One glutamate stands out on our target, a DUF2185 domain-containing protein from Pseudomonadota. It sits on a strand where both chains of the starting antibody Fv reach it, the heavy chain with a backbone hydrogen bond and the light chain with a salt bridge.

Target sequence: MFDDLRLGVYCCGHVFRRERAVLLVVRDGTDWQFLCGGVDHSDPDEPYHVCIAGLLDEDGTLAEVSDLAPDAEAERQRPGADWLRTLGCH

Starting antibody: VH: QLQLQESGPGLVKPSETLTLTCTVSGGSVSSINPLWVWIRQPPGKGLEWIGHIKYTGSTSYNPSLKSRVTVSVDTSKNQFSLKLNSVAATDTALYYCARRLSYGFGMGFDIWGQGTLVTVSS VL: QSALTQPASVSGSPGQSITISCTGTSSNIGGYNYVSWYQQHPGKAPELMIYKDSRRPSGVSDRFSGSKSGNTASLTISGLQAEDEADYYCSSPVSRNSHVFGGGTKLTVL

Here is the predicted structure of the unmutated complex.
């Protein structure tokens, strides 16, 4: 569970505009990123910085990765699927 | 489409500072979770990672070069740069700028510049 | 020296499959670090062929496949073609925020 619902996190434009679901979550040090998982990011206004509460309101399953270790990532095939967790920076 | 282009001098004298710039087009140096990367290749030899900078301004450098290298970002010009101090003949190489593939870890270096040859000669 | 060991050269005939190895240690490949592979034709920039151990970027032929077991990653090229003749490099992160390339492998197509 995320302890502070006012936690500032990053997201890609596709997630911000609610065009795509979150399929990839990354912890880069202390930064949280909630991403569509695609490679077609060309939005010049990225990254978007939002409160985690807004993302959780759209998809409560994101709370499942609240224990993701620093410098790790979690990826899933579709909303509601199990998360595959990996260490990212190493 | 994202493109990278190196620019800088082709000839540098020993003990001077090499400065190279990579211009990013079709994207932003401030994009989420990219590594903006410098890699070099001495003539007839393999690839050597020099260092990188994250969108946060955080840097990391090859330990063998760390004392001489600086990588920086200029967001107003949409560029990132390499500065290599006190160059010697062994710094003669083809220098590439590159980007790590998209968001997340483990994406590899998916976009490369053409490379620019730098010769260190008196 | 490179922390990633590749054979200096490999060769094969058109239509064969070949495998190029990249052997590291528990601090890089064996430590859950992702491996990427690059193809470099003479006079050209390297091109990403494989990332995250086994994924192909858009536009890379499915004749190229990657795998990893223990401390060793492998690039396999099936249906070998003349244009596959090039230098091949593996790369992996090392510890925290560093990267290393293998020494490179020259592939000759006979």
């Amino acid at each position: 569970m995320f302890d502070d619902l006012r936690l500032g996190v990053y997201c890609c434009g596709h997630v911000f505009r609610r065009e795509r679901a979150v399929l990839l979550v990354v912890r880069d040090g202390t930064d949280w990123q909630f991403l569509c998982g695609g490679v077609d990011h060309s939005d010049p206004d990225e990254p978007y910085h939002v409160c985690i509460a807004g993302l959780l309101d759209e998809d409560g399953t994101l709370a499942e990765v609240s224990d993701l270790a620093p410098d790790a990532e979690a990826e899933r095939q579709r909303p509601g699927a199990d998360w595959l967790r990996t260490l990212g920076c190493h | 489409q994202l493109q990278l282009q190196e620019s800088g001098p082709g000839l540098v004298k020993p003990s001077e500072t090499l400065t190279l710039t990579c211009t990013v087009s079709g994207g932003s140096v401030s994009s989420i979770n990219p590594l903006w990367v410098w890699i070099r290749q001495p003539p007839g030899k393999g690839l050597e990672w020099i260092g990188h900078i994250k969108y946060t301004g955080s840097t990391s450098y090859n330990p063998s070069l760390k004392s001489r290298v600086t990588v920086s970002v200029d967001t107003s010009k949409n560029q990132f740069s390499l500065k290599l101090n006190s160059v010697a003949a062994t710094d003669t190489a083809l220098y590439y700028c590159a980007r790590r593939l998209s968001y997340g870890f483990g994406m590899g270096f998916d976009i490369w510049g053409q490379g620019t040859l730098v010769t260190v000669s008196s | 020296q490179s922390a990633l060991t590749q054979p200096a050269s490999v060769s094969g005939s058109p239509g064969q499959s070949i495998t190029i190895s990249c052997t590291g240690t528990s601090s890089n490949i064996g430590g859950y670090n992702y491996v990427s592979w690059y193809q470099q034709h003479p006079g050209k920039a390297p091109e990403l062929m494989i990332y995250k151990d086994s994924r192909r970027p858009s536009g890379v032929s499915d004749r190229f496949s990657g795998s990893k077991s223990g401390n060793t990653a492998s690039l396999t090229i099936s249906g070998l073609q003349a244009e596959d003749e090039a230098d091949y490099y593996c790369s992996s992160p090392v510890s925290r925020n560093s990267h290393v390339f293998g020494g490179g492998t020259k592939l000759t197509v006979l």

Every structure and binding outcome here is computed, not measured. Antibody residues are marked heavy or light and numbered sequentially along each chain. Unmarked residues, like that glutamate, Glu73, belong to the target.

## Mutant 1: light G31R and N33D

In CDR-L1, light Gly31 grazes His90, while light Asn33 brushes Cys89 and His90. What happens when they become arginine and aspartate?

Prediction: The mutant ranks higher and becomes the running best. Light Arg31 rests against Leu87, and light Asp33 just reaches Thr86. Light Tyr32 also gains Leu87 and Cys89, and heavy Leu35 meets His90. The added packing may explain the gain, but this pair cannot show which edit is responsible.

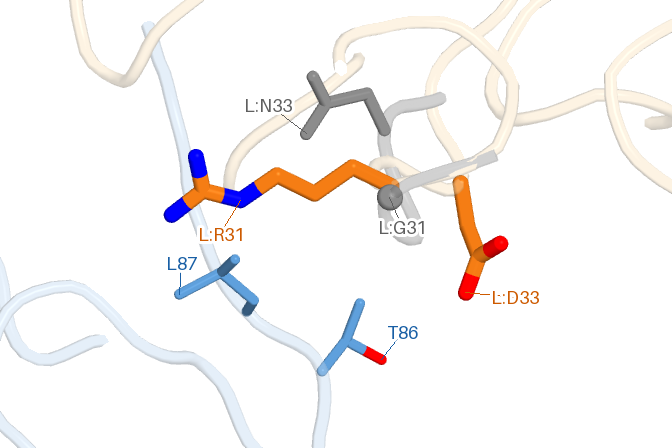
Light G31R and N33D near Thr86 and Leu87, with old side chains gray, new ones orange and target residues blue. These views use one predicted model apiece and draw its polar contacts as dashes; some don't hold up in repeat predictions, and the text doesn't count them.

## Mutant 2: heavy Y55H and light N97L

Heavy Tyr55 in CDR-H2 hydrogen-bonds to Asp31, and light Asn97 in CDR-L3 skims His90. How do histidine and leucine compare?

Prediction: This is a poorer predicted binder, so both edits are dropped. No reliable pose emerges. The shorter histidine may fail to reach Asp31, though either edit could be at fault.

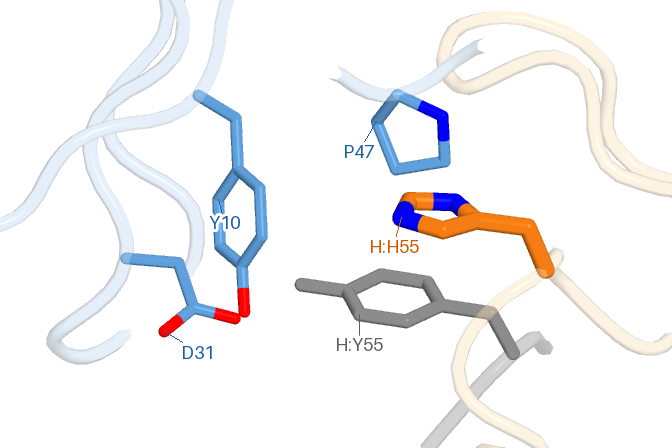
Heavy Y55H with Tyr10, Asp31 and Pro47.

## Mutant 3: heavy G108P

Heavy Gly108 in CDR-H3 has no lasting contact with the target. What does proline do here?

Prediction: Predicted affinity increases, and the edit is carried forward. Heavy Pro108 lies against Val39, heavy Leu101 gains His41, and heavy Tyr103 gains Pro47, although some packing at Leu87 and His90 goes. Proline probably both supplies a nonpolar surface for the valine and stiffens the loop.

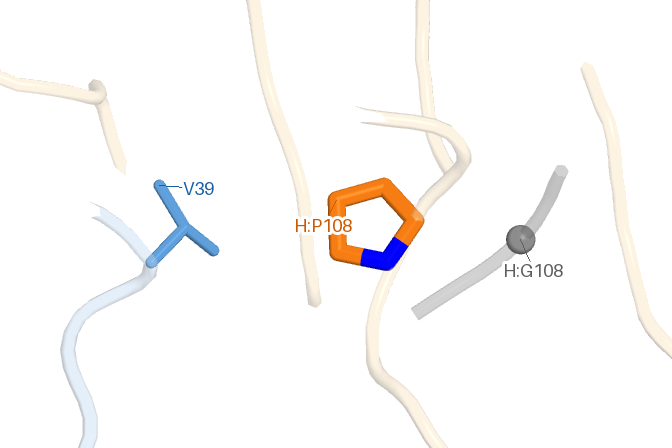
Heavy G108P beside Val39.

## Mutant 4: light D33N

In the running best, light Asp33 has no consistent target partner. What if it returns to asparagine?

Prediction: The mutant is predicted to bind far more tightly and takes over as the running best. Light Asn33 hydrogen-bonds to Thr86 and the backbone of Leu87. Across the interface, CDR-H1 settles onto Pro44 and Asp45, while a few CDR-H3 contacts lapse. The likely advantage is that an amide can donate hydrogen bonds, which a carboxylate cannot, and brings no negative charge to an acidic site.

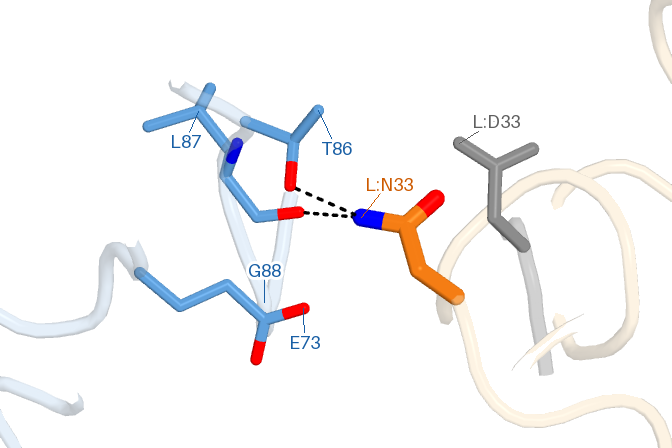
Light D33N with Glu73, Thr86, Leu87 and Gly88.

## Mutant 5: heavy G104A and light Y34F

The backbone of heavy Gly104 in CDR-H3 hydrogen-bonds to Gln33. Light Tyr34 in CDR-L1 leans on Glu73 and hydrogen-bonds to it. What comes of adding a methyl to the first and taking the hydroxyl from the second?

Prediction: The pair ranks far lower and is set aside, with no dependable pose to inspect. Alanine may crowd the loop, and phenylalanine cannot keep the hydrogen bond, but their effects cannot be separated.

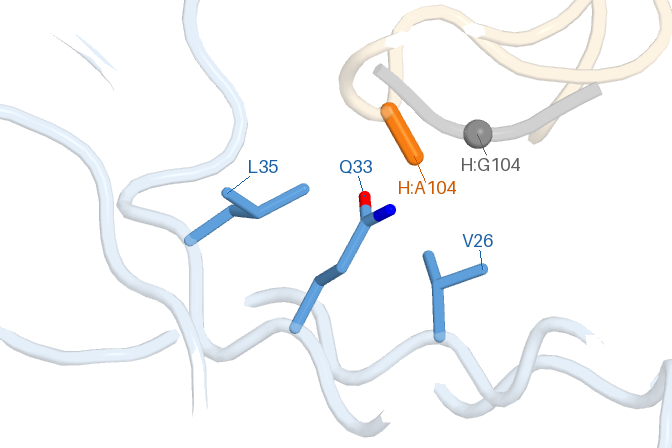
Heavy G104A with Val26, Gln33 and Leu35.

## Mutant 6: light Y34N

Light Tyr34 offers Glu73 both a ring and a polar tip. How does a small polar side chain fare instead?

Prediction: The edit is expected to hurt greatly, so tyrosine stays. Light Asn34 hardly reaches Glu73, and CDR-H1 loses its hold on Pro44 and Asp45. Polarity without tyrosine's length appears insufficient.

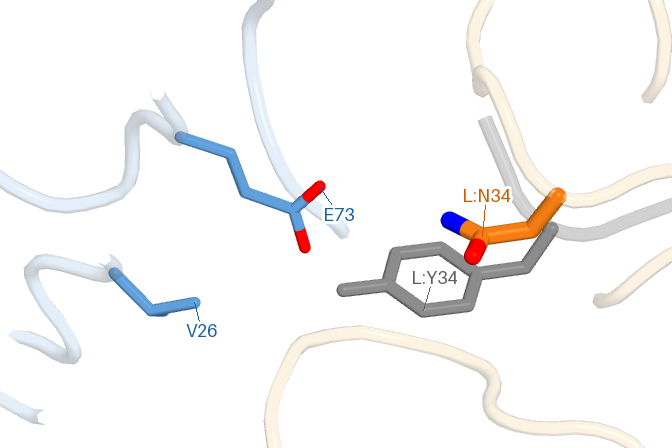
Light Y34N with Val26 and Glu73.

## Mutant 7: heavy I32D

Heavy Ile32 in CDR-H1 sits against Asp45 and Pro47, and its backbone hydrogen-bonds to that of Pro44. How does aspartate suit this spot?

Prediction: Predicted affinity decreases sharply, and the running best stands. Heavy Asp32 only brushes Glu46 and Pro47, and the backbone bond disappears. A carboxylate is probably repelled by Asp45 and Glu46, and it is a poor match for a proline ring.

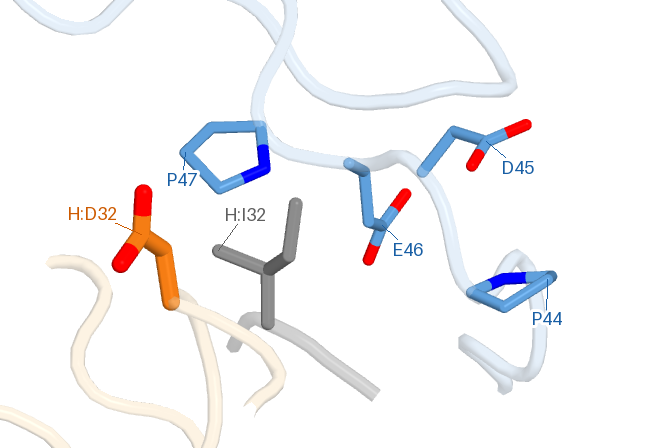
Heavy I32D along Pro44, Asp45, Glu46 and Pro47.

## Mutant 8: light N33S

Light Asn33 hydrogen-bonds to Thr86 and the Leu87 backbone. What changes with serine, also neutral and polar?

Prediction: The mutant is predicted to bind far more weakly and is discarded. Light Ser33 makes neither bond, merely grazing Cys89, and the antibody shifts on the target. Serine seems too short to span the gap that the amide bridges.

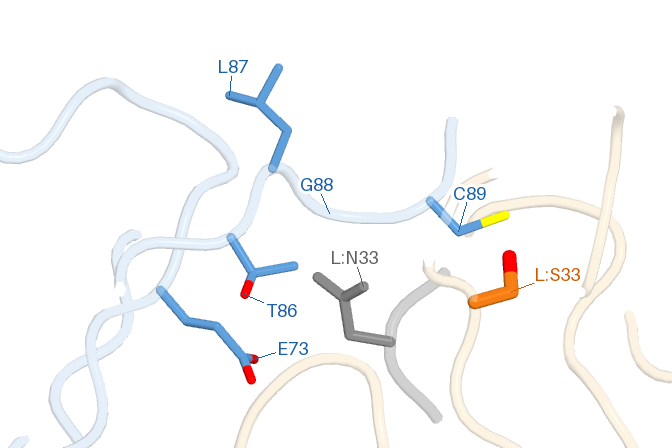
Light N33S with Thr86, Leu87 and Cys89.

## Mutant 9: light K52I

Light Lys52 in CDR-L2 forms salt bridges with Glu73 and Glu75 and lies against Leu24. What does a purely nonpolar side chain do here?

Prediction: It ranks far lower, and lysine is retained. Light Ile52 still touches Glu75, but the salt bridges and the Leu24 contact are gone. These glutamates likely need a positive partner when the antibody covers them.

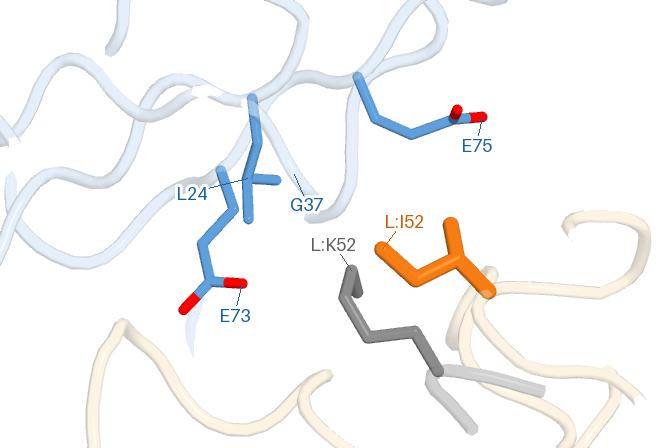
Light K52I with Leu24, Glu73 and Glu75.

## Mutant 10: heavy P108I and light K52N

Heavy Pro108 covers Val39, while light Lys52 pairs with Glu73 and Glu75. What if they become isoleucine and asparagine?

Prediction: The result is a much poorer predicted binder, and neither edit is kept. Its pose is too uncertain to read. Losing the positive charge would fit mutant 9, but a looser CDR-H3 could also contribute.

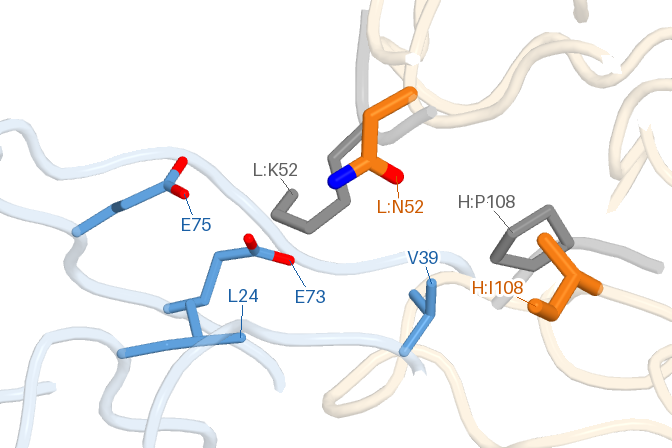
Heavy P108I and light K52N with Leu24, Val39, Glu73 and Glu75.

## Mutant 11: heavy R99S

Heavy Arg99 in CDR-H3 hydrogen-bonds to the backbone of Val39 and His41. How does serine perform in its place?

Prediction: Predicted affinity falls steeply, so arginine remains. Heavy Ser99 has no stable contact with the target, and the pose moves. Arginine's length is probably what brings hydrogen-bond donors within range of this target loop.

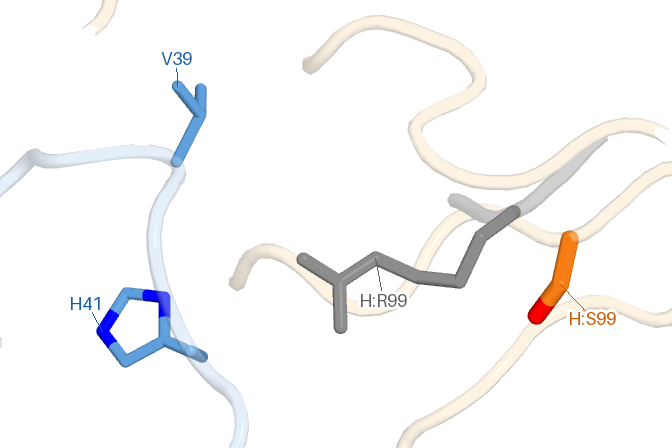
Heavy R99S with Val39 and His41.

## Mutant 12: heavy G104A and light Y32F

Heavy Gly104 bonds to Gln33 through its backbone, and light Tyr32 in CDR-L1 rests on Cys89. What follows from alanine and phenylalanine here?

Prediction: The mutant ranks far lower and is dropped, with no trustworthy pose. Phenylalanine keeps a ring to offer Cys89, so suspicion falls on the alanine shared with mutant 5. Neither mutant tests it alone, however.

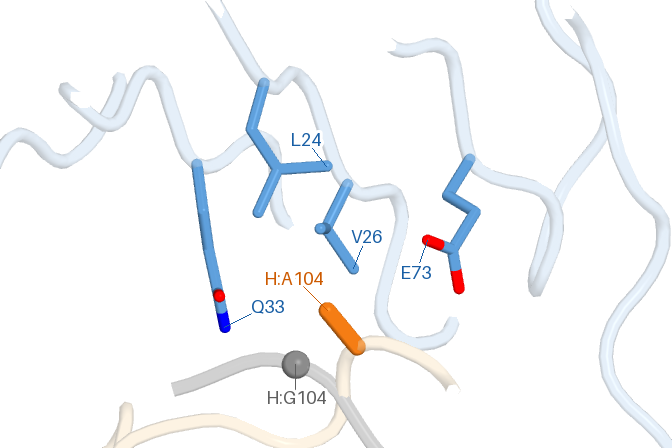
Heavy G104A with Leu24, Val26, Gln33 and Glu73.

## Mutant 13: heavy N33F

Heavy Asn33 in CDR-H1 makes only glancing contact with Glu46 and Pro47. What does a large aromatic ring do there?

Prediction: It is expected to hurt considerably and is not kept. Heavy Phe33 does pack against Tyr10, Gln33 and Pro47, but its neighbors let go of Pro44 and Asp45. The ring may win its contacts by displacing the loop from a more favorable position.

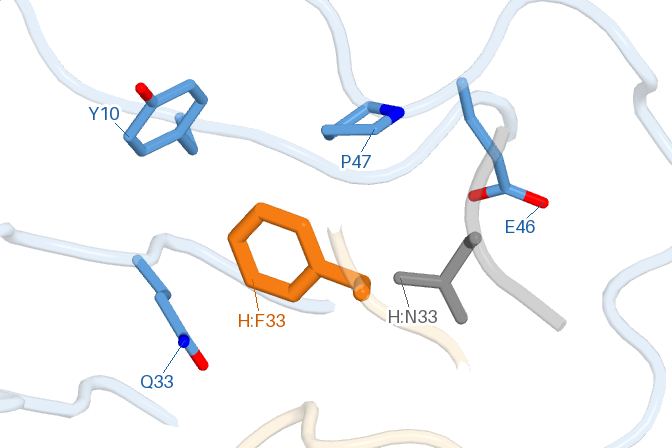
Heavy N33F with Tyr10, Gln33, Glu46 and Pro47.

## Mutant 14: heavy F105N

Heavy Phe105 in CDR-H3 nestles among Val26, Asp28, Asp71 and Gly88. How does asparagine fare in these partly polar surroundings?

Prediction: Much weaker binding is predicted, so phenylalanine stays. Heavy Asn105 only skims Glu73, and the antibody changes position. A small amide probably cannot fill the space that the ring occupies.

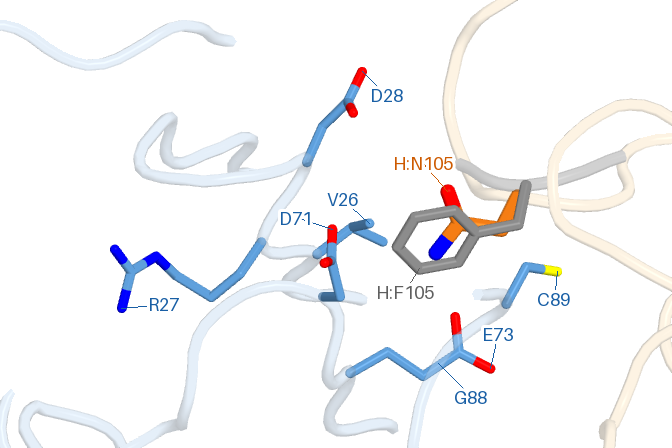
Heavy F105N with Val26, Asp28, Asp71, Glu73 and Gly88.

## Mutant 15: heavy M107E

Heavy Met107 in CDR-H3 lightly touches Leu24. What is the effect of glutamate?

Prediction: The mutant ranks far lower, leaving the running best unchanged. Heavy Glu107 grazes Val39, and the contacts do little to explain so large a drop. Adding negative charge near an acidic surface is one possible cause.

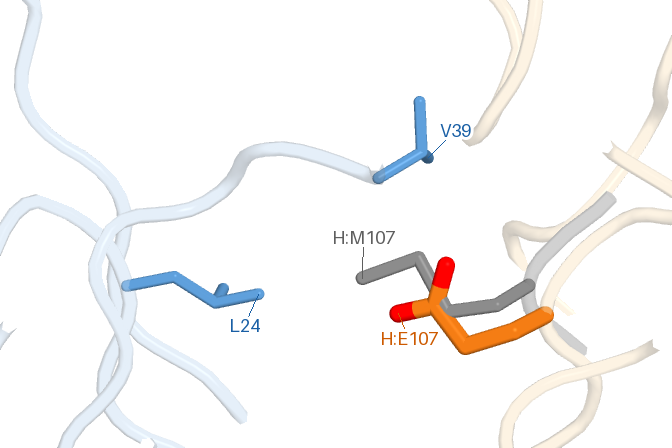
Heavy M107E with Leu24 and Val39.

## What this target wants

The overall best is mutant 4, which ranks far higher than the start and differs from it by light G31R and heavy G108P.

Its sequence: VH: QLQLQESGPGLVKPSETLTLTCTVSGGSVSSINPLWVWIRQPPGKGLEWIGHIKYTGSTSYNPSLKSRVTVSVDTSKNQFSLKLNSVAATDTALYYCARRLSYGFGMPFDIWGQGTLVTVSS VL: QSALTQPASVSGSPGQSITISCTGTSSNIGRYNYVSWYQQHPGKAPELMIYKDSRRPSGVSDRFSGSKSGNTASLTISGLQAEDEADYYCSSPVSRNSHVFGGGTKLTVL

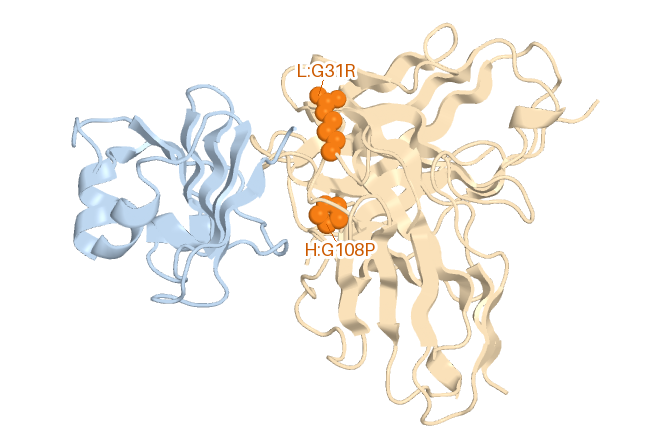
The whole final complex, with the target pale blue, the antibody pale orange, and the side chains from light G31R and heavy G108P as orange spheres.

The predictions favor a CDR-H3 that combines packing with reach: an aromatic ring at heavy 105 against Val26, proline at heavy 108 on Val39, and a long arginine at heavy 99 bonding to the target backbone. Heavy Tyr103 also packs broadly and bonds to Glu46, though it is never varied. In CDR-H1, nonpolar heavy Ile32 beside compact heavy Asn33 suits the loop from Pro44 to Pro47.

On the light chain, they favor positive charge and hydrogen-bond donors of the proper length: light Lys52 for Glu73 and Glu75, light Tyr34 for Glu73, and light Asn33 for Thr86 and Leu87. Light Arg31 engages His90 in the final model, but its own contribution is never isolated.

The same predictions argue against acidic side chains at heavy 32, heavy 107 and light 33, against shortening side chains that reach a polar partner, and against a bulky ring at heavy 33. Keeping glycine at heavy 104 also looks prudent, although that evidence comes only from paired edits.